Engineering a nanobody against a methyltransferase type 11 domain-containing protein

The target is a methyltransferase type 11 domain-containing protein: MKRILDVCCGSKMFYFNKNNPLVHFNDIRKLEEPLCDGRMLKIDPDTQWDFRHLPVPDNTYDMVVFDPPHLVKVGDNSWLAKKYGKLPPEWKPYLKQGFDECMRVLKPYGTLVFKWNETDIKQKELFEVLDTIPIFGDKGRGNKTYWFVFMKESEKE

The starting nanobody, numbered sequentially rather than by an antibody scheme, is: QVQLQESGGGLVQAGGSLRLSCKASGIRVSDSDVTWYRQAPGKERELVALITPKSSTFTVDSVKGRFTISRDNVQNTVYLEMNNLKPEDTAVYYCNARTLSTYRLYWGQGTQVTVSS

A model of the two together, with the target as the first chain:
């Protein structure tokens, strides 16, 4: 049984083992295209689900990895948009819905690992859209790429 | 059990106004993201407006300035005020709610809005 869902796995660049049996790799994209530097971009997920509508029961995974598109200000056909994806004009509800679906499919006290890049959208604005803040992660250093960690909390205490 | 009941739809002349209501039971709208969607015949369902528990709102560009989403926590109801209605606003309007305690998503049954030219 797969215990981890990666909803926007891309080329799986952050995985030391791209065939890790614990991970269900998802991405709405499936493609193989050359990048401008000659490398081949291959996105070959196990499933092509829209992360805003995951066909997965509540409380299924121990961990969810969420590395959504983070670019708004690039051309649709640019190599950056191809590599990282581009957010739609309605990016605020798009990201919020995706985040909430990731939280829905997490088990109680499950961990959401959120990768973000502040090229177009700063973390302050992101957290306002998500209407929550992470438990920990990279704070405001001006670095381009950050990792944030959230936990699905139980209401009961 | 959780229920969302839309009301306030109907037939209206272009330029007119309607106020849709989404009354919830079994959950609190104050603890939920509540979204209005619409679906015209032969088209995919599209987001129209969203309100969060902290009263942050989003409205899509096509209806911005004409539609306003709001919430009444005492009545446990979310509203969509639609002004300057156009024939292209004709659709079935649905509300949904996602409780932030469980992240479960609940849908209403929809209410028809028809705008005549």
């Amino acid at each position: 049984m797969k215990r981890i869902l990666d909803v926007c796995c891309g080329s799986k660049m952050f995985y030391f083992n791209k065939n890790n049996p614990l991970v269900h790799f998802n991405d709405i994209r499936k493609l193989e295209e050359p990048l401008c530097d000659g490398r081949m971009l291959k996105i070959d997920p196990d499933t092509q689900w829209d992360f805003r509508h995951l066909p997965v029961p509540d409380n299924t995974y121990d961990m969810v990895v969420f590395d959504p598109p983070h670019l708004v200000k690039v051309g649709d056909n640019s190599w950056l948009a191809k590599k990282y994806g581009k957010l739609p004009p309605e990016w605020k509800p798009y990201l919020k819905q995706g985040f909430d679906e990731c939280m829905r499919v997490l088990k109680p006290y499950g961990t959401l690992v959120f990768k973000w890049n502040e090229t177009d959208i700063k973390q302050k604005e992101l957290f306002e859209v998500l209407d929550t803040i992470p438990i920990f992660g990279d704070k405001g250093r001006g670095n381009k790429t950050y990792w944030f960690v959230f936990m699905k909390e139980s209401e009961k205490e | 059990q959780v229920q969302l009941q839309e009301s306030g739809g109907g037939l209206v002349q272009a330029g007119g106004s309607l106020r849709l209501s989404c009354k919830a039971s079994g959950i609190r709208v104050s603890d939920s993201d509540v979204t209005w969607y619409r679906q015209a015949p032969g088209k995919e369902r599209e987001l129209v407006a969203l309100i969060t528990p902290k009263s942050s709102t989003f409205t899509v560009d096509s209806v911005k300035g004409r539609f306003t989403i709001s919430r009444d926590n005492v009545q446990n109801t979310v509203y969509l005020e639609m002004n300057n209605l156009k024939p292209e606003d004709t659709a079935v309007y649905y509300c949904n709610a996602r409780t932030l305690s469980t992240y479960r998503l609940y849908w209403g049954q929809g209410t028809q809005v028809t705008v005549s030219s």

All structures here are computer models, and the effects on binding are predicted from them, not measured.

The first step, p.Ser56Arg/p.Phe58Tyr in CDR2, ranks higher than the starting design. Binder Ser56 has no consistent partner, whereas the longer arginine lies against target Glu128 and hydrogen-bonds to its backbone. The ring at position 58 stays on target Pro93 but trades Glu90 for Lys92. Either mutation could account for the gain, and both enter the baseline, the best design so far.

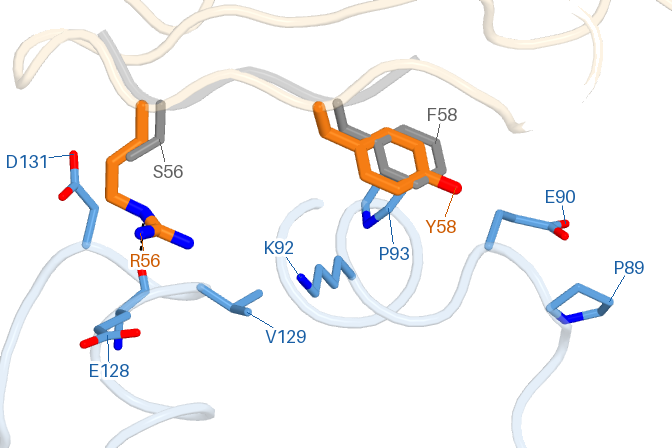
The p.Ser56Arg/p.Phe58Tyr sites near target Glu90, Lys92, Pro93 and Glu128, with old side chains gray, new ones orange and target residues blue. Only one of the repeated predictions is pictured each time, with dashes for its possible hydrogen bonds; the text follows the consensus of the predictions, so the two can differ.

In step 2, the CDR3 mutation p.Arg98Gln is predicted to be highly damaging. Binder Arg98 rests against Asp100 and Glu101 on a target helix and forms salt bridges with both, despite the nearby positive charge of target Arg104. Glutamine is shorter and neutral, so the loss of those bridges is a likely cause, although the variant cannot be placed reliably on the target. Arg98 stays.

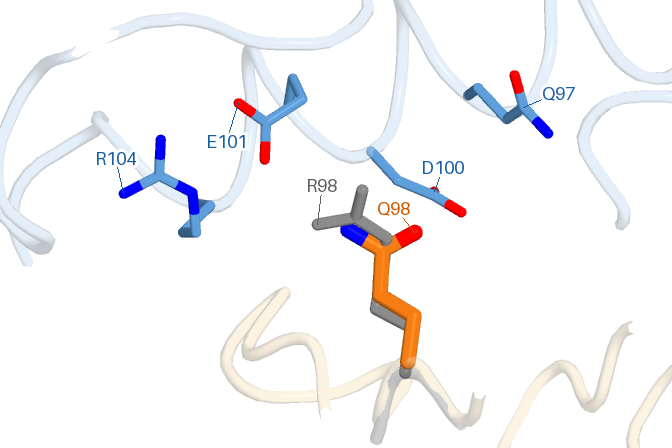
The p.Arg98Gln variant overlaid on the baseline pose, beside target Asp100, Glu101 and Arg104.

Step 3, p.Arg98Tyr, also ranks far lower. The nanobody adopts a different pose, in which Tyr98 hydrogen-bonds to the backbone of target Lys86 and lies against that residue, Leu87, Pro88 and Tyr94. These contacts apparently do not make up for leaving the acidic pair, and the mutation is discarded.

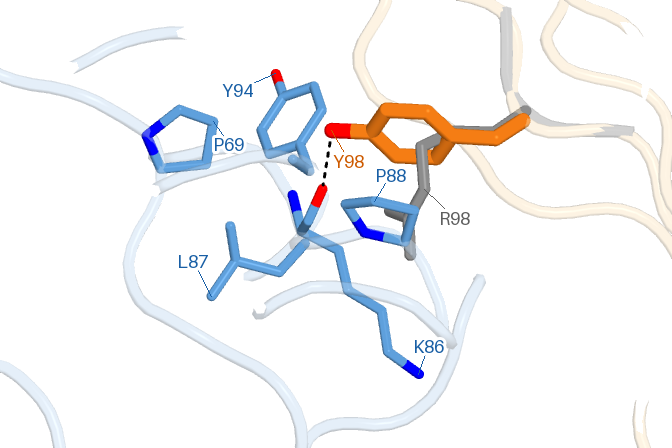
The p.Arg98Tyr site among target Lys86, Leu87, Pro88 and Tyr94, with the old binder overlaid on the new pose.

Step 4 combines p.Tyr58Asp/p.Arg98Lys and is predicted to weaken binding greatly. Aspartate removes the ring that covers target Lys92 and Pro93, while lysine keeps a positive charge but lacks arginine's broad guanidinium group. No dependable model of the complex emerges, and the loss cannot be divided between the mutations. Neither is kept.

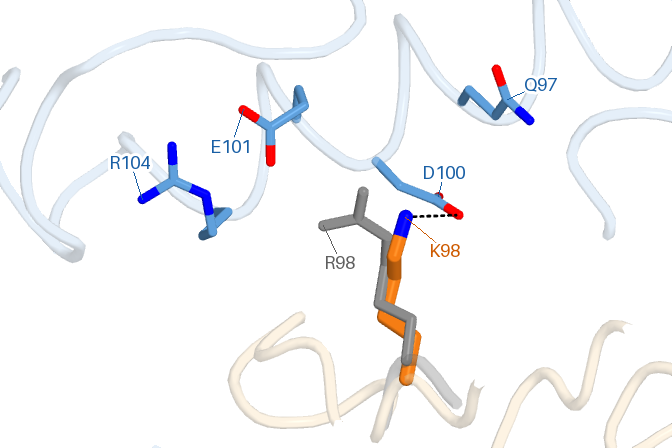
The p.Arg98Lys mutation with target Gln97, Asp100, Glu101 and Arg104.

With p.Arg98His in step 5, the design again falls far below the baseline. Its placement is uncertain, but histidine is short and mostly uncharged at neutral pH, so it is probably a poor partner for the two target carboxylates that arginine reaches. The baseline stands.

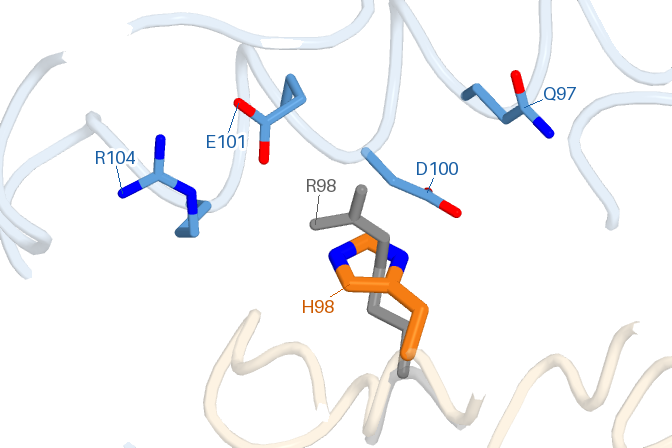
The p.Arg98His variant superimposed on the baseline pose, near target Asp100 and Glu101.

Step 6, p.Tyr58Arg/p.Arg104Gln, is predicted to be severely damaging and is rejected. It removes both the ring over target Lys92 and Pro93 and the charge with which binder Arg104, in CDR3, pairs with target Asp58. Either loss could matter, and the modelled complex is too uncertain to show what the replacements do.

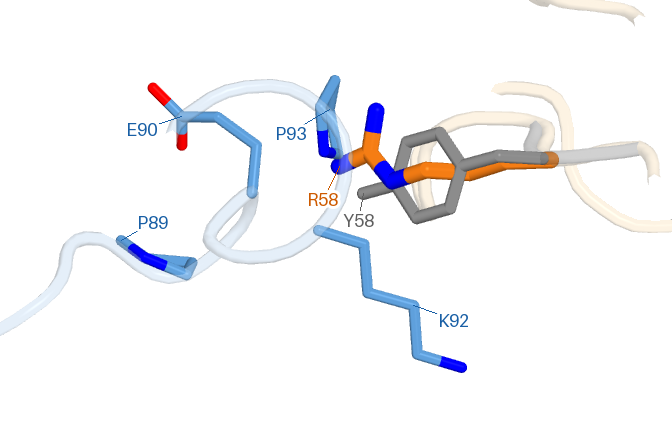
The p.Tyr58Arg mutation overlaid on the baseline pose, with target Glu90, Lys92 and Pro93.

In step 7, p.Arg98Lys/p.Thr102Ser ranks lower. Binder Lys98 retains the salt bridge to target Asp100 but not the one to Glu101. CDR3 position 102 only grazes the target with either side chain. Elsewhere, binder Thr52 gains contact with target Asp131, and binder Arg56 loses its hydrogen bond. The missing bridge suggests that charge alone cannot replace arginine's reach, though the paired mutation prevents a firm assignment. Both are dropped.

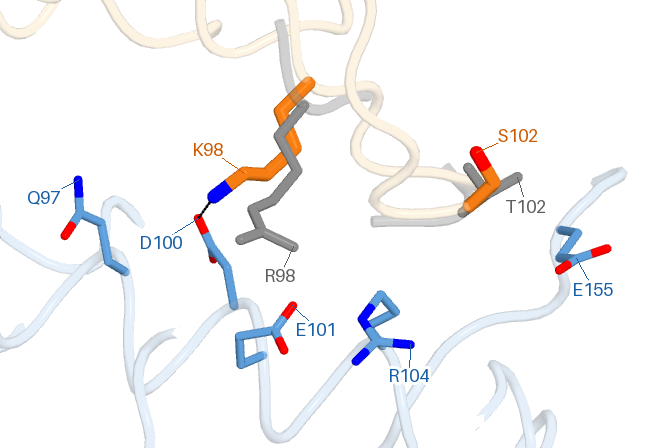
The p.Arg98Lys/p.Thr102Ser sites with target Asp100, Glu101, Arg104 and Glu155.

A large predicted loss of binding follows p.Leu100Phe/p.Tyr103Leu, the CDR3 pair of step 8. Binder Leu100 merely brushes target Lys96, but binder Tyr103 lies across target Asp100, Met103, Arg104 and Lys152. Removing that broad ring is a plausible cause, although the added bulk at position 100 may also contribute. The variant has no reliable pose and is set aside.

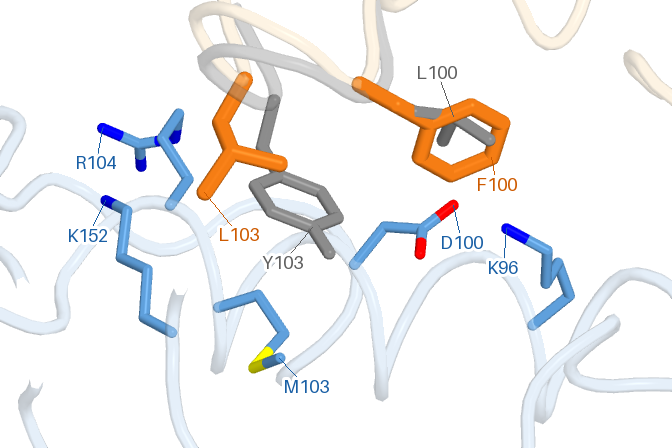
The p.Leu100Phe/p.Tyr103Leu variant placed on the baseline pose, near target Lys96, Asp100, Met103 and Arg104.

Step 9, p.Arg98Gly/p.Thr102Ala, ranks far lower and is not retained. Glycine deletes the side chain that engages target Asp100 and Glu101, while alanine replaces a threonine with only marginal contacts. No trustworthy pose is found, but the earlier single mutations make the loss of binder Arg98 the likelier explanation.

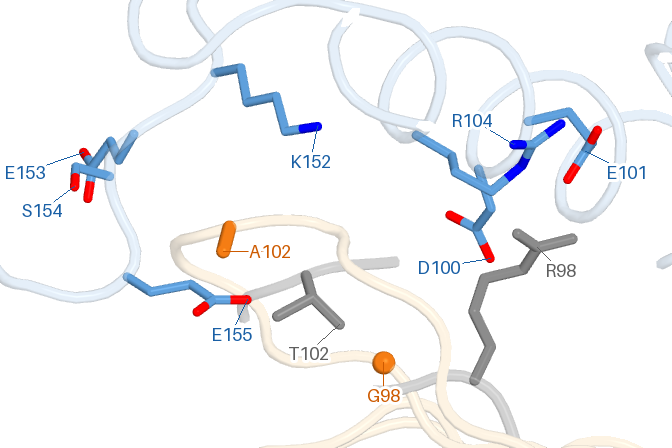
The p.Arg98Gly/p.Thr102Ala sites with target Asp100, Glu101, Lys152 and Glu155.

Step 10 makes the single mutation p.Arg56Ala, which is predicted to weaken binding. Alanine finds no lasting partner, giving up both the packing against target Glu128 and the hydrogen bond to its backbone. Because binder Tyr58 is untouched, this suggests that the arginine from the first step makes a contribution of its own. Arg56 remains.

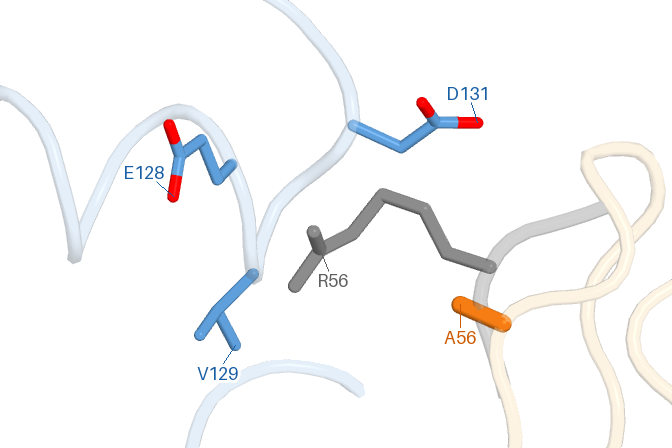
The p.Arg56Ala mutation beside target Glu128, Val129 and Asp131.

In step 11, the CDR3 pair p.Leu100Lys/p.Leu105Gln is predicted to be advantageous. Where leucine hardly reached the target, binder Lys100 forms a salt bridge with target Asp100, though it also approaches the like charge of target Lys96. Binder Gln105 skims target Glu101, whereas Leu105 had no regular contact. The new bridge is an attractive explanation, but neither mutation is tested alone.

CDR2 contacts shift as well. Binder Thr52 packs against target Asp131, binder Lys54 gains a backbone hydrogen bond to the same residue, and binder Tyr58 hydrogen-bonds to target Glu90. Binder Arg56 loses its bond to the target Glu128 backbone, so that particular bond seems dispensable. Both mutations join the baseline.

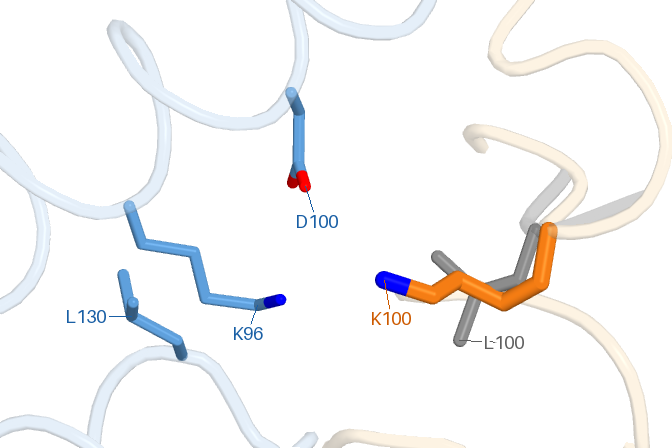
The p.Leu100Lys mutation with target Lys96, Asp100 and Leu130.

Against this baseline, p.Tyr103Arg/p.Arg104Leu in step 12 ranks far lower. Binder Arg103 still meets target Asp100, Met103 and Arg104 and adds a salt bridge to Asp100, but no longer reaches Lys152. Binder Leu104 touches target Asp58 without the former salt bridge, and binder Lys100 gains a hydrogen bond to the target Asp131 backbone. The new interactions seem not to compensate for losing the ring, the Asp58 bridge or both. The pair is discarded.

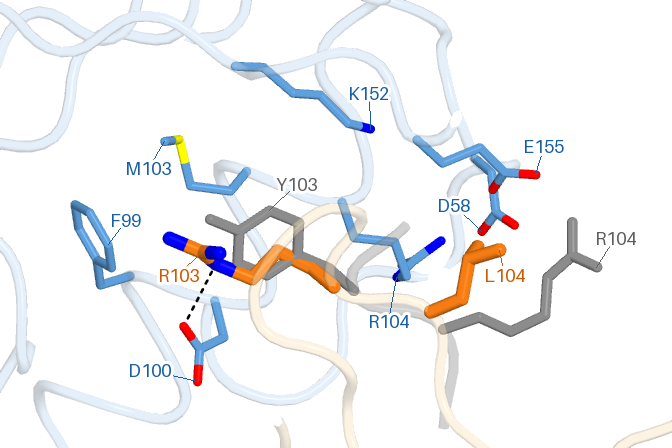
The p.Tyr103Arg/p.Arg104Leu sites with target Asp58, Asp100, Met103, Arg104 and Lys152.

Step 13 repeats p.Arg98Gln on the current baseline, and it is predicted to be damaging. Glutamine keeps contact with target Asp100 but forfeits arginine's salt bridge to Glu101. Binder Thr52 and Lys54 also lose hydrogen bonds to target Asp131, while binder Leu50, Arg56 and Arg104 gain contacts. The penalty is smaller than in step 2, perhaps because binder Lys100 now supplies a positive charge nearby. Arg98 is again retained.

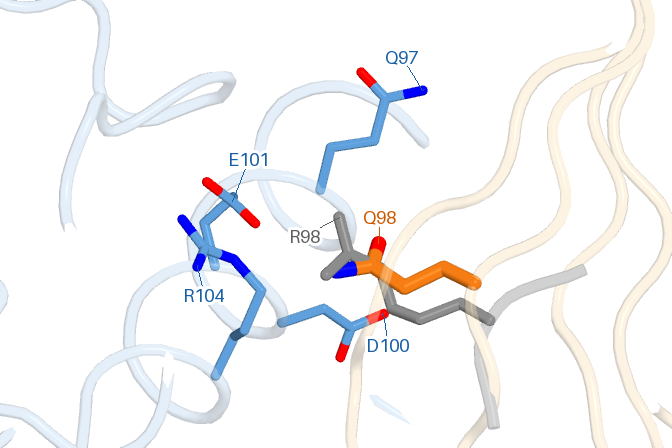
The p.Arg98Gln mutation with target Gln97, Asp100, Glu101 and Arg104.

Step 14, p.Leu50Tyr in CDR2, is predicted to strengthen binding. Leucine makes only glancing contact with target Lys96, whereas tyrosine lies against both Pro93 and Lys96. The larger, flat side chain probably fills space over the proline ring and the hydrocarbon stem of the lysine, outweighing the contact that binder framework residue Leu47 loses with Pro93. Here the gain belongs to a single mutation, and Tyr50 is carried forward.

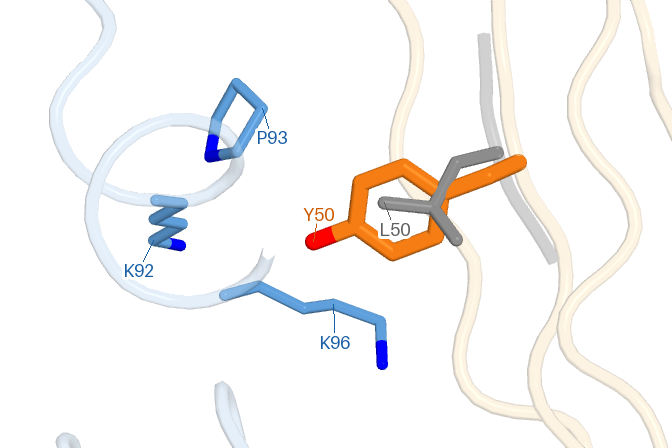
The p.Leu50Tyr mutation beside target Lys92, Pro93 and Lys96.

With p.Tyr50Asn/p.Thr102Pro, step 15 ranks far below the updated baseline. The small, polar Asn50 leaves target Lys96 and scarcely reaches Pro93, and binder Pro102 loses the contact that threonine now makes with target Glu155. Among other shifts, binder Leu47 returns to target Pro93, but binder Arg98 loses its bridge to target Glu101. Lost aromatic packing and a proline-constrained CDR3 are both plausible causes, and neither mutation is kept.

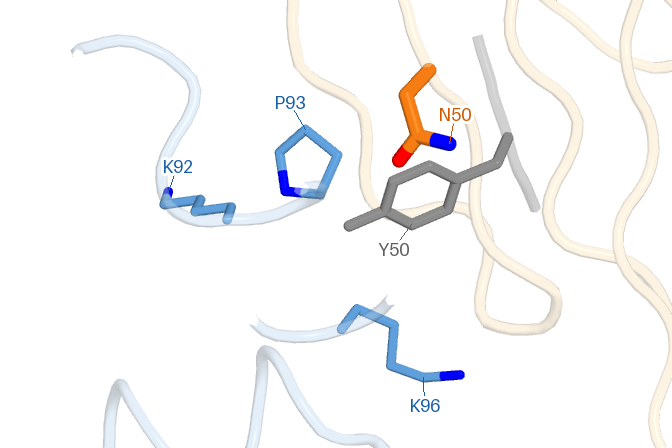
The p.Tyr50Asn mutation beside target Lys92, Pro93 and Lys96.

Step 16, p.Thr52Ser/p.Tyr103Leu, is predicted to be strongly damaging. Serine loses threonine's hydrogen bond and packing with target Asp131, and binder Lys54 loses its backbone bond there too. Binder Asp33 also stops packing against target Lys96. Binder Leu103 touches the same target residues as tyrosine, namely Asp100, Met103 and Arg104, so the contacts do not explain any cost at that position. A loosened hold on Asp131 is a reasonable inference, but Leu103 also appears in step 8 and may share the responsibility. The baseline is unchanged.

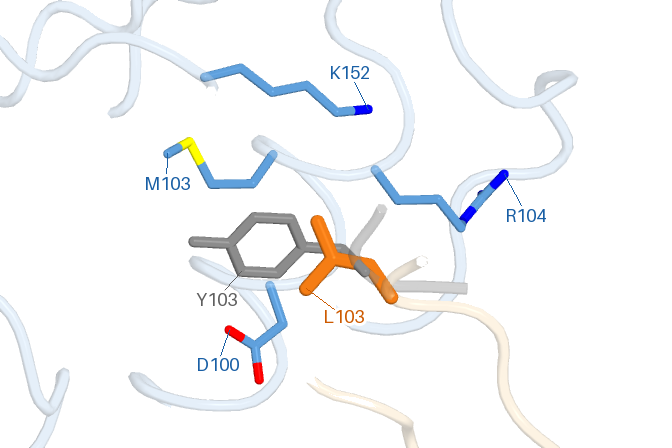
The p.Tyr103Leu mutation with target Asp100, Met103, Arg104 and Lys152.

The best design is that of step 14, carrying p.Leu50Tyr/p.Ser56Arg/p.Phe58Tyr/p.Leu100Lys/p.Leu105Gln. It ranks far higher than the starting nanobody, and its interface is modelled with confidence.

Its sequence is: QVQLQESGGGLVQAGGSLRLSCKASGIRVSDSDVTWYRQAPGKERELVAYITPKSRTYTVDSVKGRFTISRDNVQNTVYLEMNNLKPEDTAVYYCNARTKSTYRQYWGQGTQVTVSS

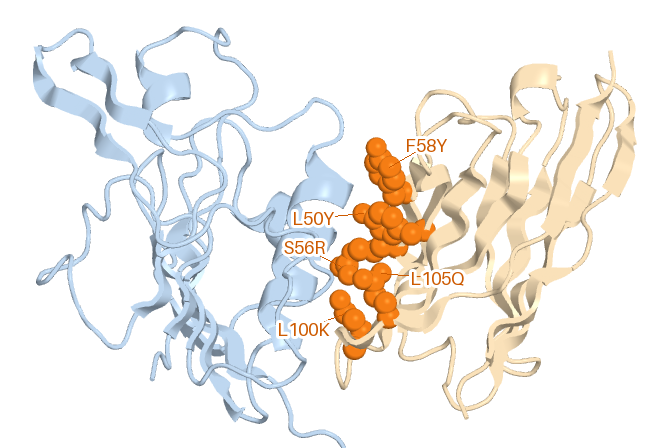
The whole final complex, with the target pale blue, the binder pale orange and side chains that differ from the start as orange spheres.

For this target, the predictions favor a CDR3 that presents positive charges to acidic residues. The clearest preference is for arginine at binder position 98, where it spans target Asp100 and Glu101 and every design with a replacement ranks lower. Binder Lys100 adds a bridge to target Asp100, binder Arg104 pairs with target Asp58, and binder Tyr103 covers the helix around target Met103, although these positions are tested only in paired mutations.

In CDR2, the predictions favor tyrosine at position 50, over target Pro93 and Lys96, and less certainly at position 58, over Lys92 and Pro93. They also favor the long, positive Arg56 beside target Glu128 and Asp131, with binder Thr52 and Lys54 hydrogen-bonding to that aspartate. Binder Asp33 in CDR1 and Tyr37 in the framework provide polar partners for target Lys96 and Gln97, respectively, but are never varied. The changes to avoid, on these predictions, are shortening or neutralizing binder Arg98, trimming Arg56 and, more tentatively, replacing the interface tyrosines with nonaromatic residues or disturbing the contacts with target Asp58 and Asp131.